Student: What is the target, and where does the binder sit on it?

Tutor: It is 3-hydroxyacyl-[acyl-carrier-protein] dehydratase, an enzyme of fatty acid synthesis. The site combines an exposed strand edge with a largely hydrophobic patch, formed with a neighbouring helix and loops.

Student: Here is the target sequence: MKDIESLLPHRKPFLFVDEIIRADEEGSESRYTFKPEEFFFKGHFPEYPVVPGVVLVETMAQAGGAALSSMGKFGNGALFFLATVDKVKLRAQVRPGDTVRIEVKNLRVSSQMIKQSGKIYVDDAVAAEAEWMCLVGKA

And here is the starting design, an 86-residue minibinder: SMFNQLMRALAKYLDPENFRFMRLTVIVFLSNLAEARKMDPNIRIEMGVSVDVDGEEFAVKITLKDGKLGFLFTLDGGEELFRVGN

The predicted pose of the binder on its target:
């Protein structure tokens, strides 16, 4: 299991990948457990905590970027800047304590940009899906 | 403000969850655009976000044209629901 912090510049409280389960040229599978202590649950929503949709998209993008880095596609410390997010579908809520499985497909990969699509599962059900494009930079 | 006008337009068509997602994403994109402009004051960029709601695609585009910011809100890639700026 590779150290996620060696694959991404992100750090707590803005790091949402626990483990990369599989990574290859077509895509990846990753896992993350949302903890009750995550900063966004305090405000979203105090009596009904749920993971915001924008955090779910960020989670998928981080997983996709980390997987590509684990395959040697980018140097350590590569920065990923989310620039487009398309075809977002928010199907189910993700709650404190939920473990999500993150499936990502690589649509286009170059040294300067990544285009991917992905889905977040809770158990066997899709909770969210999106397509996105990140710009790749060096720190 | 143009941002508040866009938010009112989004609220007419989007349920609360999709509205909040779009609002937060536009805020993130505006922050990213501000950073990009610091590095290249003449940057030309188009940023976009869309959600799929029951088979319909609602999209917001953010454009910088001649130093002026604009917002475009569309349905299914073509029907203009709201525009402001530029």
């Amino acid at each position: 299991m590779k150290d996620i912090e060696s694959l991404l510049p992100h750090r707590k409280p803005f790091l949402f990948v626990d483990e990369i389960i599989r990574a290859d040229e077509e895509g990846s599978e990753s896992r993350y457990t949302f903890k009750p202590e995550e900063f966004f649950f305090k405000g979203h929503f105090p009596e009904y905590p749920v993971v915001p949709g924008v955090v779910l998209v960020e989670t998928m993008a981080q997983a996709g970027g980390a997987a590509l880095s684990s395959m040697g596609k980018f140097g350590n410390g590569a920065l990923f800047f989310l620039a487009t997010v398309d075809k977002v579908k928010l199907r189910a809520q993700v709650r404190p304590g939920d473990t999500v499985r993150i499936e990502v497909k690589n649509l286009r990969v170059s040294s300067q940009m990544i285009k991917q699509s992905g889905k977040i599962y809770v158990d066997d059900a899709v909770a969210a899906e999106a397509e996105w494009m990140c710009l790749v930079g060096k720190a | 403000s143009m941002f508040n006008q866009l938010m009112r337009a989004l609220a007419k068509y989007l349920d609360p969850e999709n509205f909040r997602f779009m609002r937060l994403t536009v805020i993130v994109f505006l922050s990213n655009l501000a950073e990009a402009r610091k590095m290249d004051p003449n940057i030309r960029i188009e940023m976009g976000v869309s959600v799929d709601v029951d088979g319909e695609e609602f999209a917001v585009k953010i454009t910088l044209k001649d130093g002026k910011l604009g917002f475009l809100f569309t349905l299914d890639g073509g029907e203009e629901l709201f525009r402001v700026g530029n």

How do they fit together?

Tutor: All structures and binding effects here are computed, so treat them as plausible estimates rather than measurements. The binder's first strand pairs with the target's edge through backbone hydrogen bonds from binder G48, S50 and D52. Its second helix covers the patch, setting binder F21 among target G53, V54, V57, V88 and L90.

Student: What happens with F to W at position 21 and F to L at position 29?

Tutor: Predicted affinity stays about the same, so the start remains the running best. Binder W21 keeps the phenylalanine's contacts and adds target V85. Further along the helix, L29 holds target A83 but gives up T84 and V85. The pair alone cannot tell us whether both mutations are neutral or they cancel.

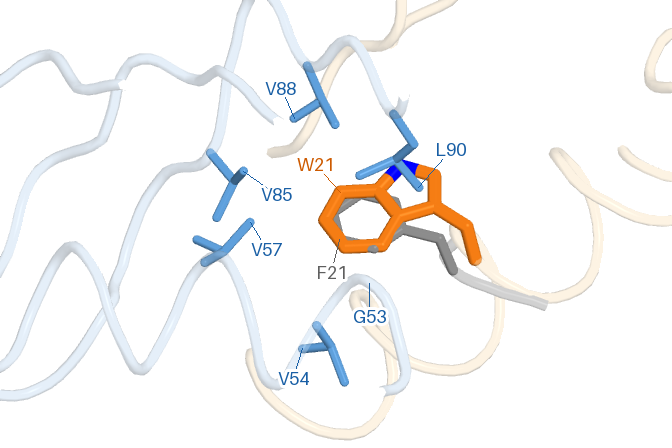
F to W at binder position 21, with the old side chain gray, the new one orange, and target G53, V54, V57, V85, V88 and L90 blue. The close-ups each come from a single predicted structure, whose polar contacts are dashed; the discussion ignores those that don't recur across predictions.

Student: And F to Q at position 21 with V to W at position 51?

Tutor: This mutant is a poorer predicted binder. Binder F21 and V51 both lay against target V88, and now no reliable pose emerges. A polar amide may suit the hydrophobic patch badly, or tryptophan may crowd the paired strands.

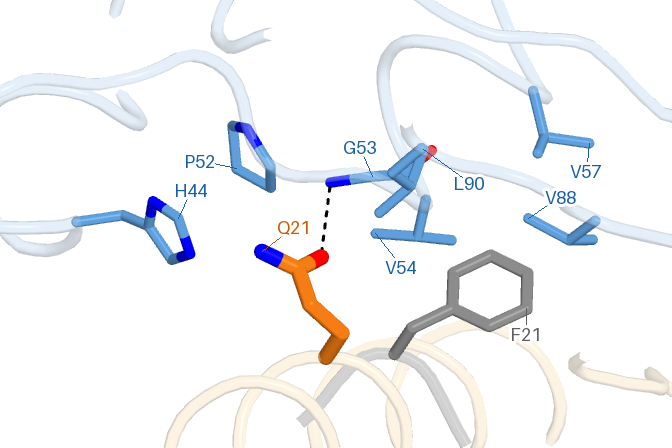
F to Q at binder position 21, amid target residues including V54, V57, V88 and L90.

Student: What about T to W at position 25 with V to Q at position 49?

Tutor: Computed binding goes down. Binder T25 only grazed target V54, and binder V49 only grazed target V85 and D86. The mutant's placement is uncertain, so contacts cannot show which mutation is responsible.

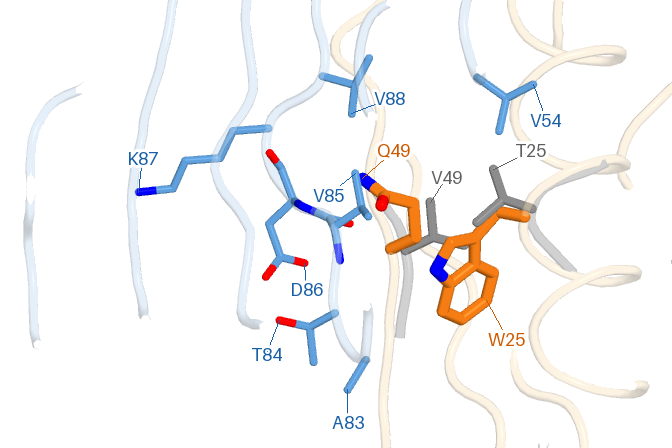
T to W at binder position 25 and V to Q at position 49, laid onto the earlier pose near target V54, V85 and D86.

Student: How about F to V at position 21 with N to Q at position 32?

Tutor: Predicted affinity decreases, and no dependable pose remains. Valine may underfill the space of binder F21, while the longer glutamine may spoil the hydrogen bond from binder N32 to the backbone of target L82. Either could account for it.

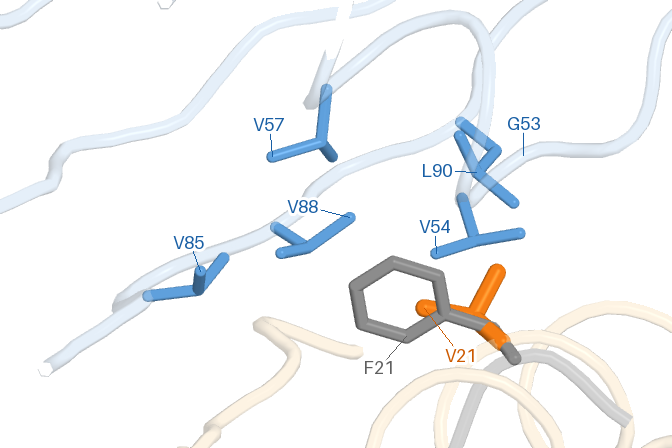
F to V at binder position 21, with target G53, V54, V57, V85, V88 and L90.

Student: What does F to L at position 29 do alone?

Tutor: The modelled interface improves greatly, and this becomes the running best. Phenylalanine touched target A83, T84 and V85; leucine touches just A83, while binder V49 now settles against target V85. A smaller hydrophobic side chain probably lets helix and strand seat better. Since the benefit disappears when binder W21 accompanies it, that tryptophan appears costly despite its added contact.

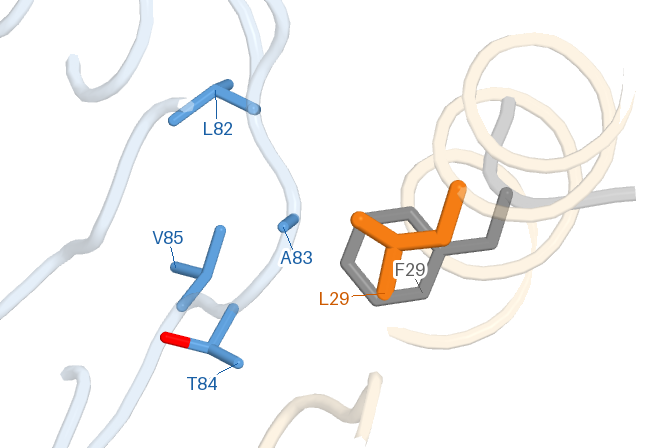
F to L at binder position 29, beside target L82, A83, T84 and V85.

Student: Then L to D at position 29?

Tutor: Computed binding goes down sharply. Leucine rested on target A83, whereas the aspartate mutant cannot be placed with confidence. Burying a carboxylate against this nonpolar spot is likely expensive.

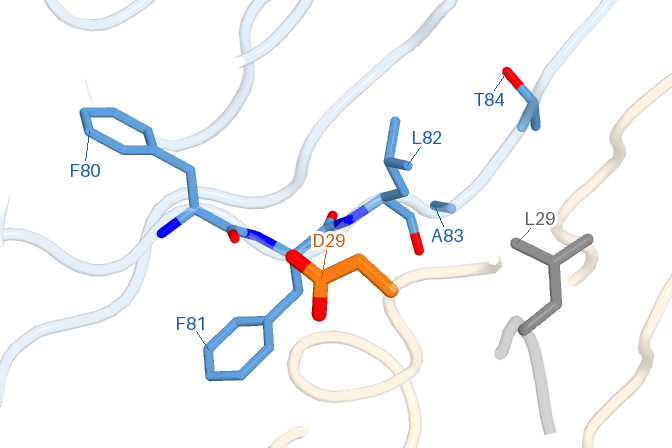
L to D at binder position 29, laid onto the earlier pose near target F81, L82, A83 and T84.

Student: What follows from E to A at position 35?

Tutor: Predicted affinity is essentially unchanged, and the mutation is not kept. Either side chain reaches from the helix to target F81, suggesting that the glutamate's charge adds little.

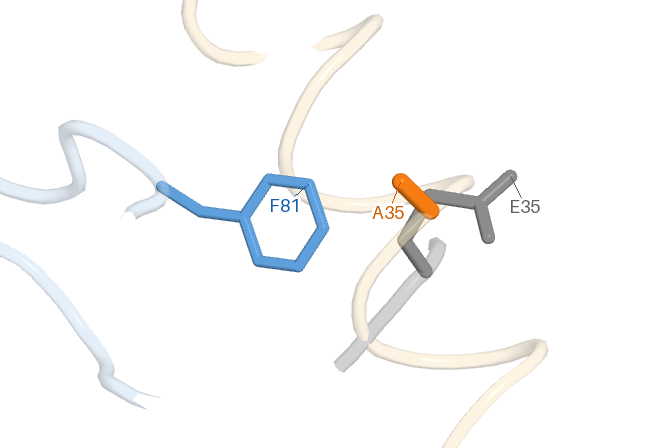
E to A at binder position 35, next to target F81.

Student: And G to S at position 48, in the pairing strand?

Tutor: Computed binding holds about level, so glycine stays. Serine preserves the backbone hydrogen bonds to target A83 and V85 and adds a hydrogen bond to target D86. However, binder V51 leaves target V88, and binder D52 loses its salt bridge to target K89. Gain and losses may offset each other.

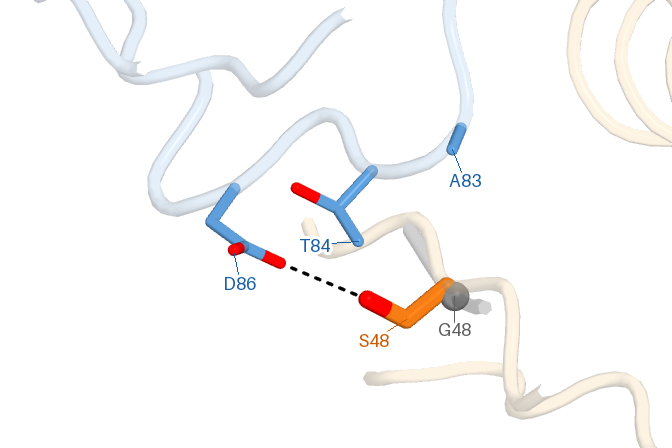
G to S at binder position 48, with target A83, T84 and D86.

Student: How does N to L at position 32 fare?

Tutor: It gives a far poorer predicted binder, with no trustworthy pose. Asparagine lay against target F81 and hydrogen bonded to the backbone of target L82. Leucine is similar in size but cannot make that bond, which suggests the amide anchors this part of the helix.

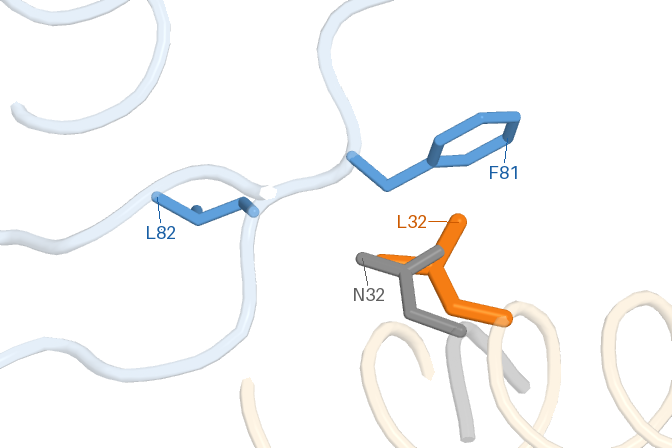
N to L at binder position 32, beside target F81 and L82.

Student: What about D to Y at position 52?

Tutor: The modelled interface deteriorates. Tyrosine keeps the backbone bond to target V88, still touches target K89 and also reaches K87, but the salt bridge to K89 goes. A small acidic residue may suit these lysines better than a bulky ring.

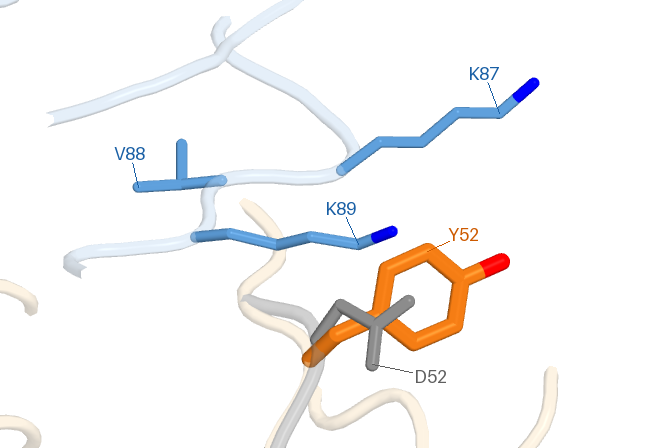
D to Y at binder position 52, with target K87, V88 and K89.

Student: And E to Y at position 17?

Tutor: Predicted affinity decreases. Both side chains meet target L90, but binder S50 loses its backbone pairing with target K87. Perhaps a ring on this part of the helix shifts the binder enough to strain the strand.

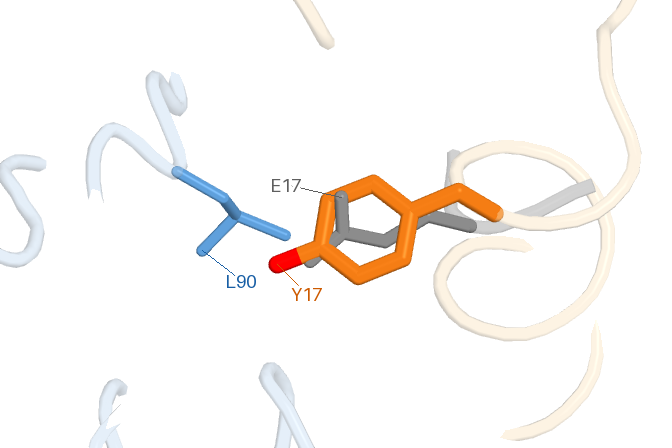
E to Y at binder position 17, next to target L90.

Student: What comes of T to M at position 25?

Tutor: Computed binding goes up, and M25 joins L29 in the running best. Threonine was resting on target V85; methionine keeps that contact and extends to target V54 and V57. Its flexible, nonpolar chain plausibly fills space between the target's strand and helix.

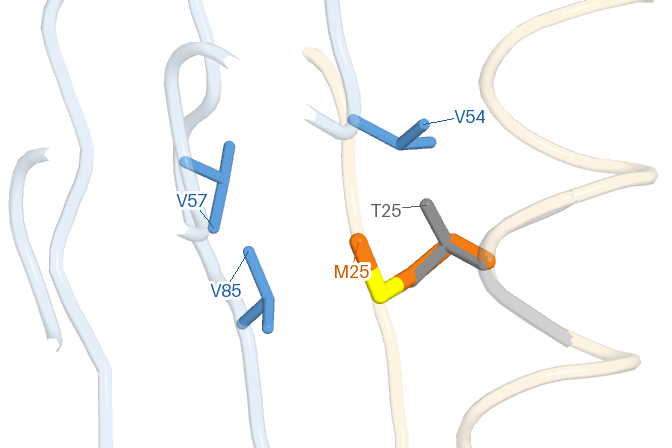
T to M at binder position 25, among target V54, V57 and V85.

Student: How about E to Q at position 17?

Tutor: This mutant is about as good a predicted binder, and glutamate stays. Contact with target L90 persists. Taken with the tyrosine mutant, this suggests shape matters more here than charge.

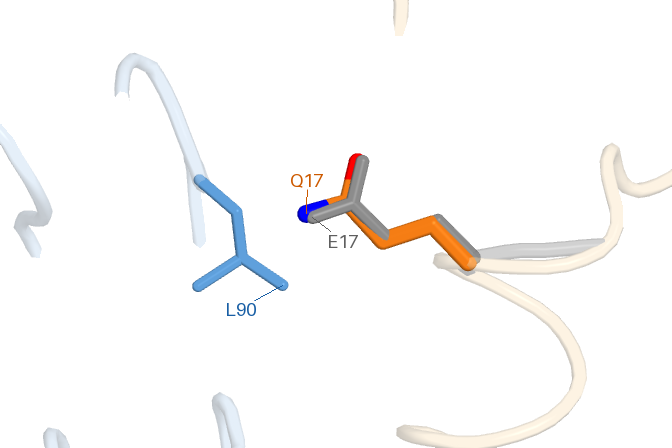
E to Q at binder position 17, beside target L90.

Student: And D to W at position 52?

Tutor: Computed binding goes down. Tryptophan retains the backbone bond to target V88 and the contact with K89, and adds target K87. In this running best the aspartate shows no salt bridge, so losing one cannot explain both aromatic mutants. Bulk seems the likelier shared problem.

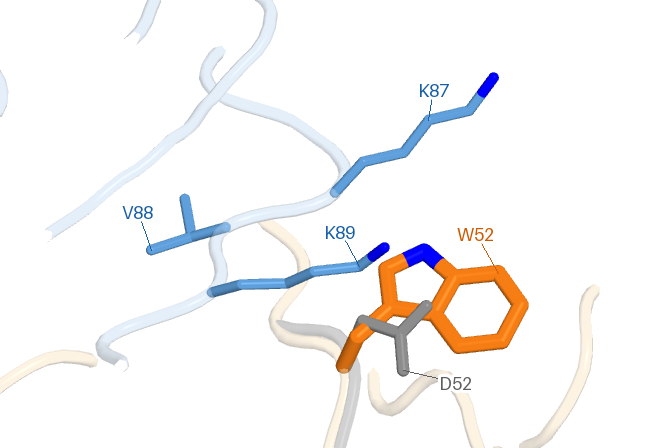
D to W at binder position 52, near target K87, V88 and K89.

Student: What does E to Q at position 57 do, on the binder's second strand?

Tutor: Predicted affinity hardly moves, so the running best stands. Glutamate sat near the like charge of target D86. Glutamine merely brushes target K87, and binder S50 gains a hydrogen bond to target D86. Any repulsion was presumably mild.

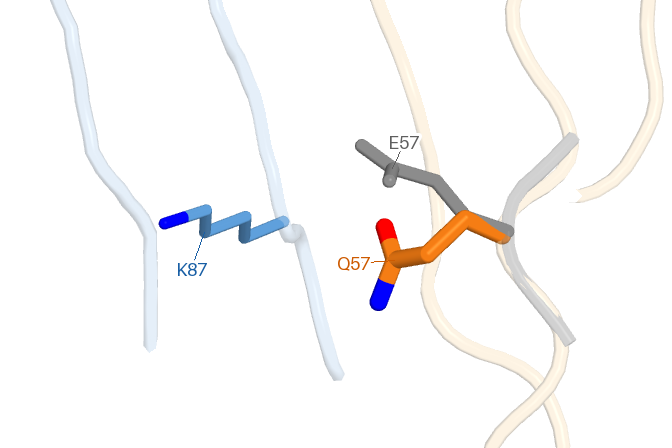
E to Q at binder position 57, with target K87.

Student: What about L to H at position 29?

Tutor: The modelled interface deteriorates. Leucine by now touches target L82 and A83, while histidine reaches only A83. Binder M25 also loses target V57, and binder E35 loses target F81. A rigid, more polar ring seems to seat the helix less well.

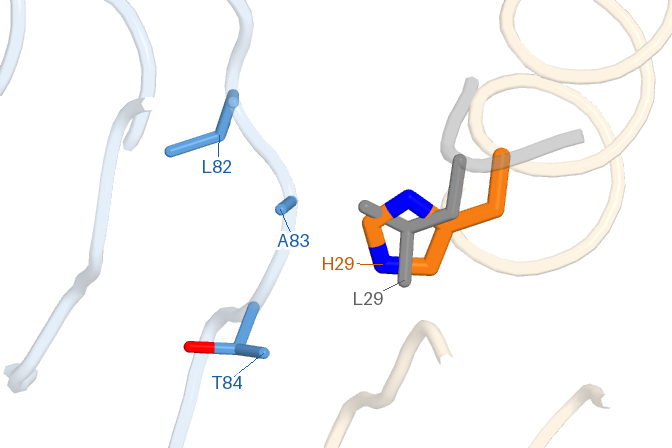
L to H at binder position 29, alongside target L82, A83 and T84.

Student: And M to R at position 47, in the first strand?

Tutor: Predicted affinity decreases steeply. Arginine still meets target A83, and binder D52 gains target K87, but binder M25, L29 and N32 lose their packing against target V57, L82 and F81, respectively. Accommodating a charge in these nonpolar surroundings may displace the helix.

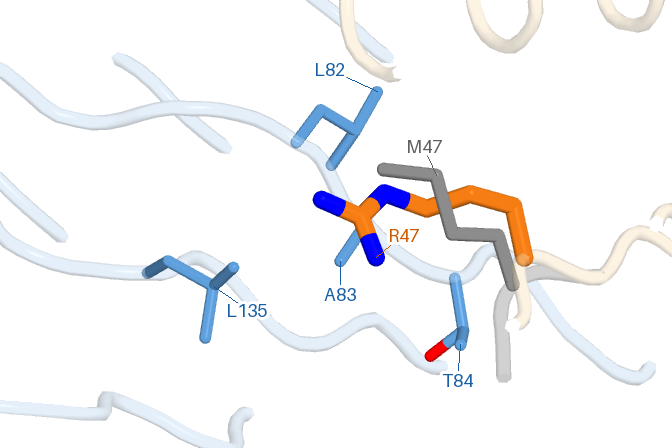
M to R at binder position 47, with target L82, A83, T84 and L135.

Student: What happens with L to D at position 24 and A to L at position 36?

Tutor: The mutant is a better predicted binder, and both mutations enter the running best. Alanine scarcely reached target L135, whereas binder L36 lies against target F81 and L135. Binder D24 touches target V54, as leucine did. Elsewhere, binder I45 loses target L135, and binder E57 is no longer near target D86. The added hydrophobic packing is a plausible cause, but neither mutation appears alone, so neither can take the credit.

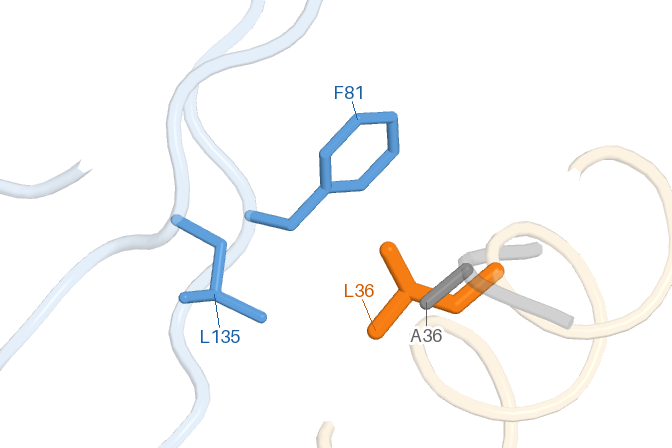
A to L at binder position 36, beside target F81 and L135.

Student: How does V to K at position 49 fare?

Tutor: Computed binding goes down a long way, leaving no convincing pose. Valine only skimmed target V85 and D86, so its contacts do not explain so large an effect. Lysine might disturb the pairing strand or the binder's own fold.

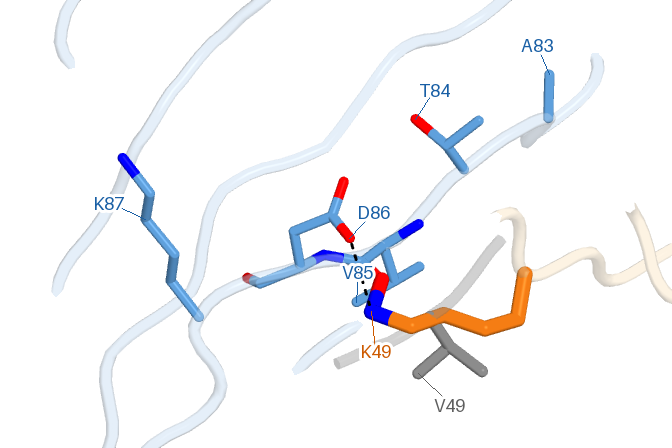
V to K at binder position 49, laid onto the earlier pose along target A83, T84, V85, D86 and K87.

Student: Which design is best overall?

Tutor: The one carrying F to L at position 29, T to M at position 25, L to D at position 24 and A to L at position 36. It is a far better predicted binder than the start, with a confidently modelled interface.

Its sequence is: SMFNQLMRALAKYLDPENFRFMRDMVIVLLSNLAELRKMDPNIRIEMGVSVDVDGEEFAVKITLKDGKLGFLFTLDGGEELFRVGN

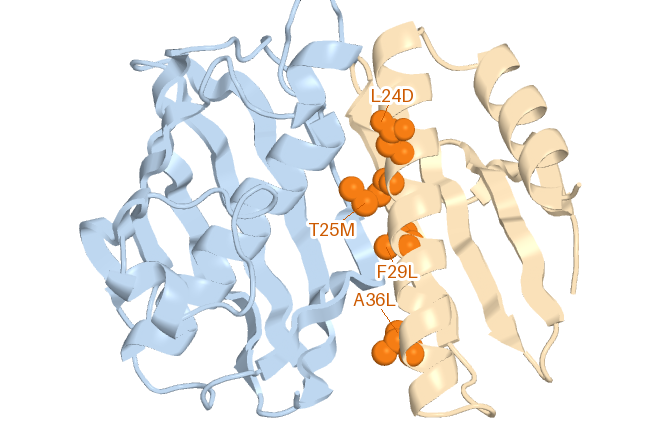
The whole final complex, with the target pale blue, the binder pale orange, and side chains that differ from the start as orange spheres.

Student: So what does this target want from a binder?

Tutor: The predictions favor a strand paired with the target's edge, through the backbones of binder G48, S50 and D52, beside a helix with well-fitted hydrophobic side chains. On that helix they favor phenylalanine at 21 and methionine at 25 over target V54 and V57, leucine at 29 against target A83, and asparagine at 32 bonding to the backbone of target L82. Leucine at 36, covering target F81 and L135, is supported only together with aspartate at 24.

They disfavor aspartate or rings at binder position 29, leucine at 32, long positive side chains at 47 and 49, and bulky aromatics at 17 and 52. Extra contacts alone do not raise predicted affinity; the safer choice is a side chain that fits its spot while leaving the helix seated and the strands paired.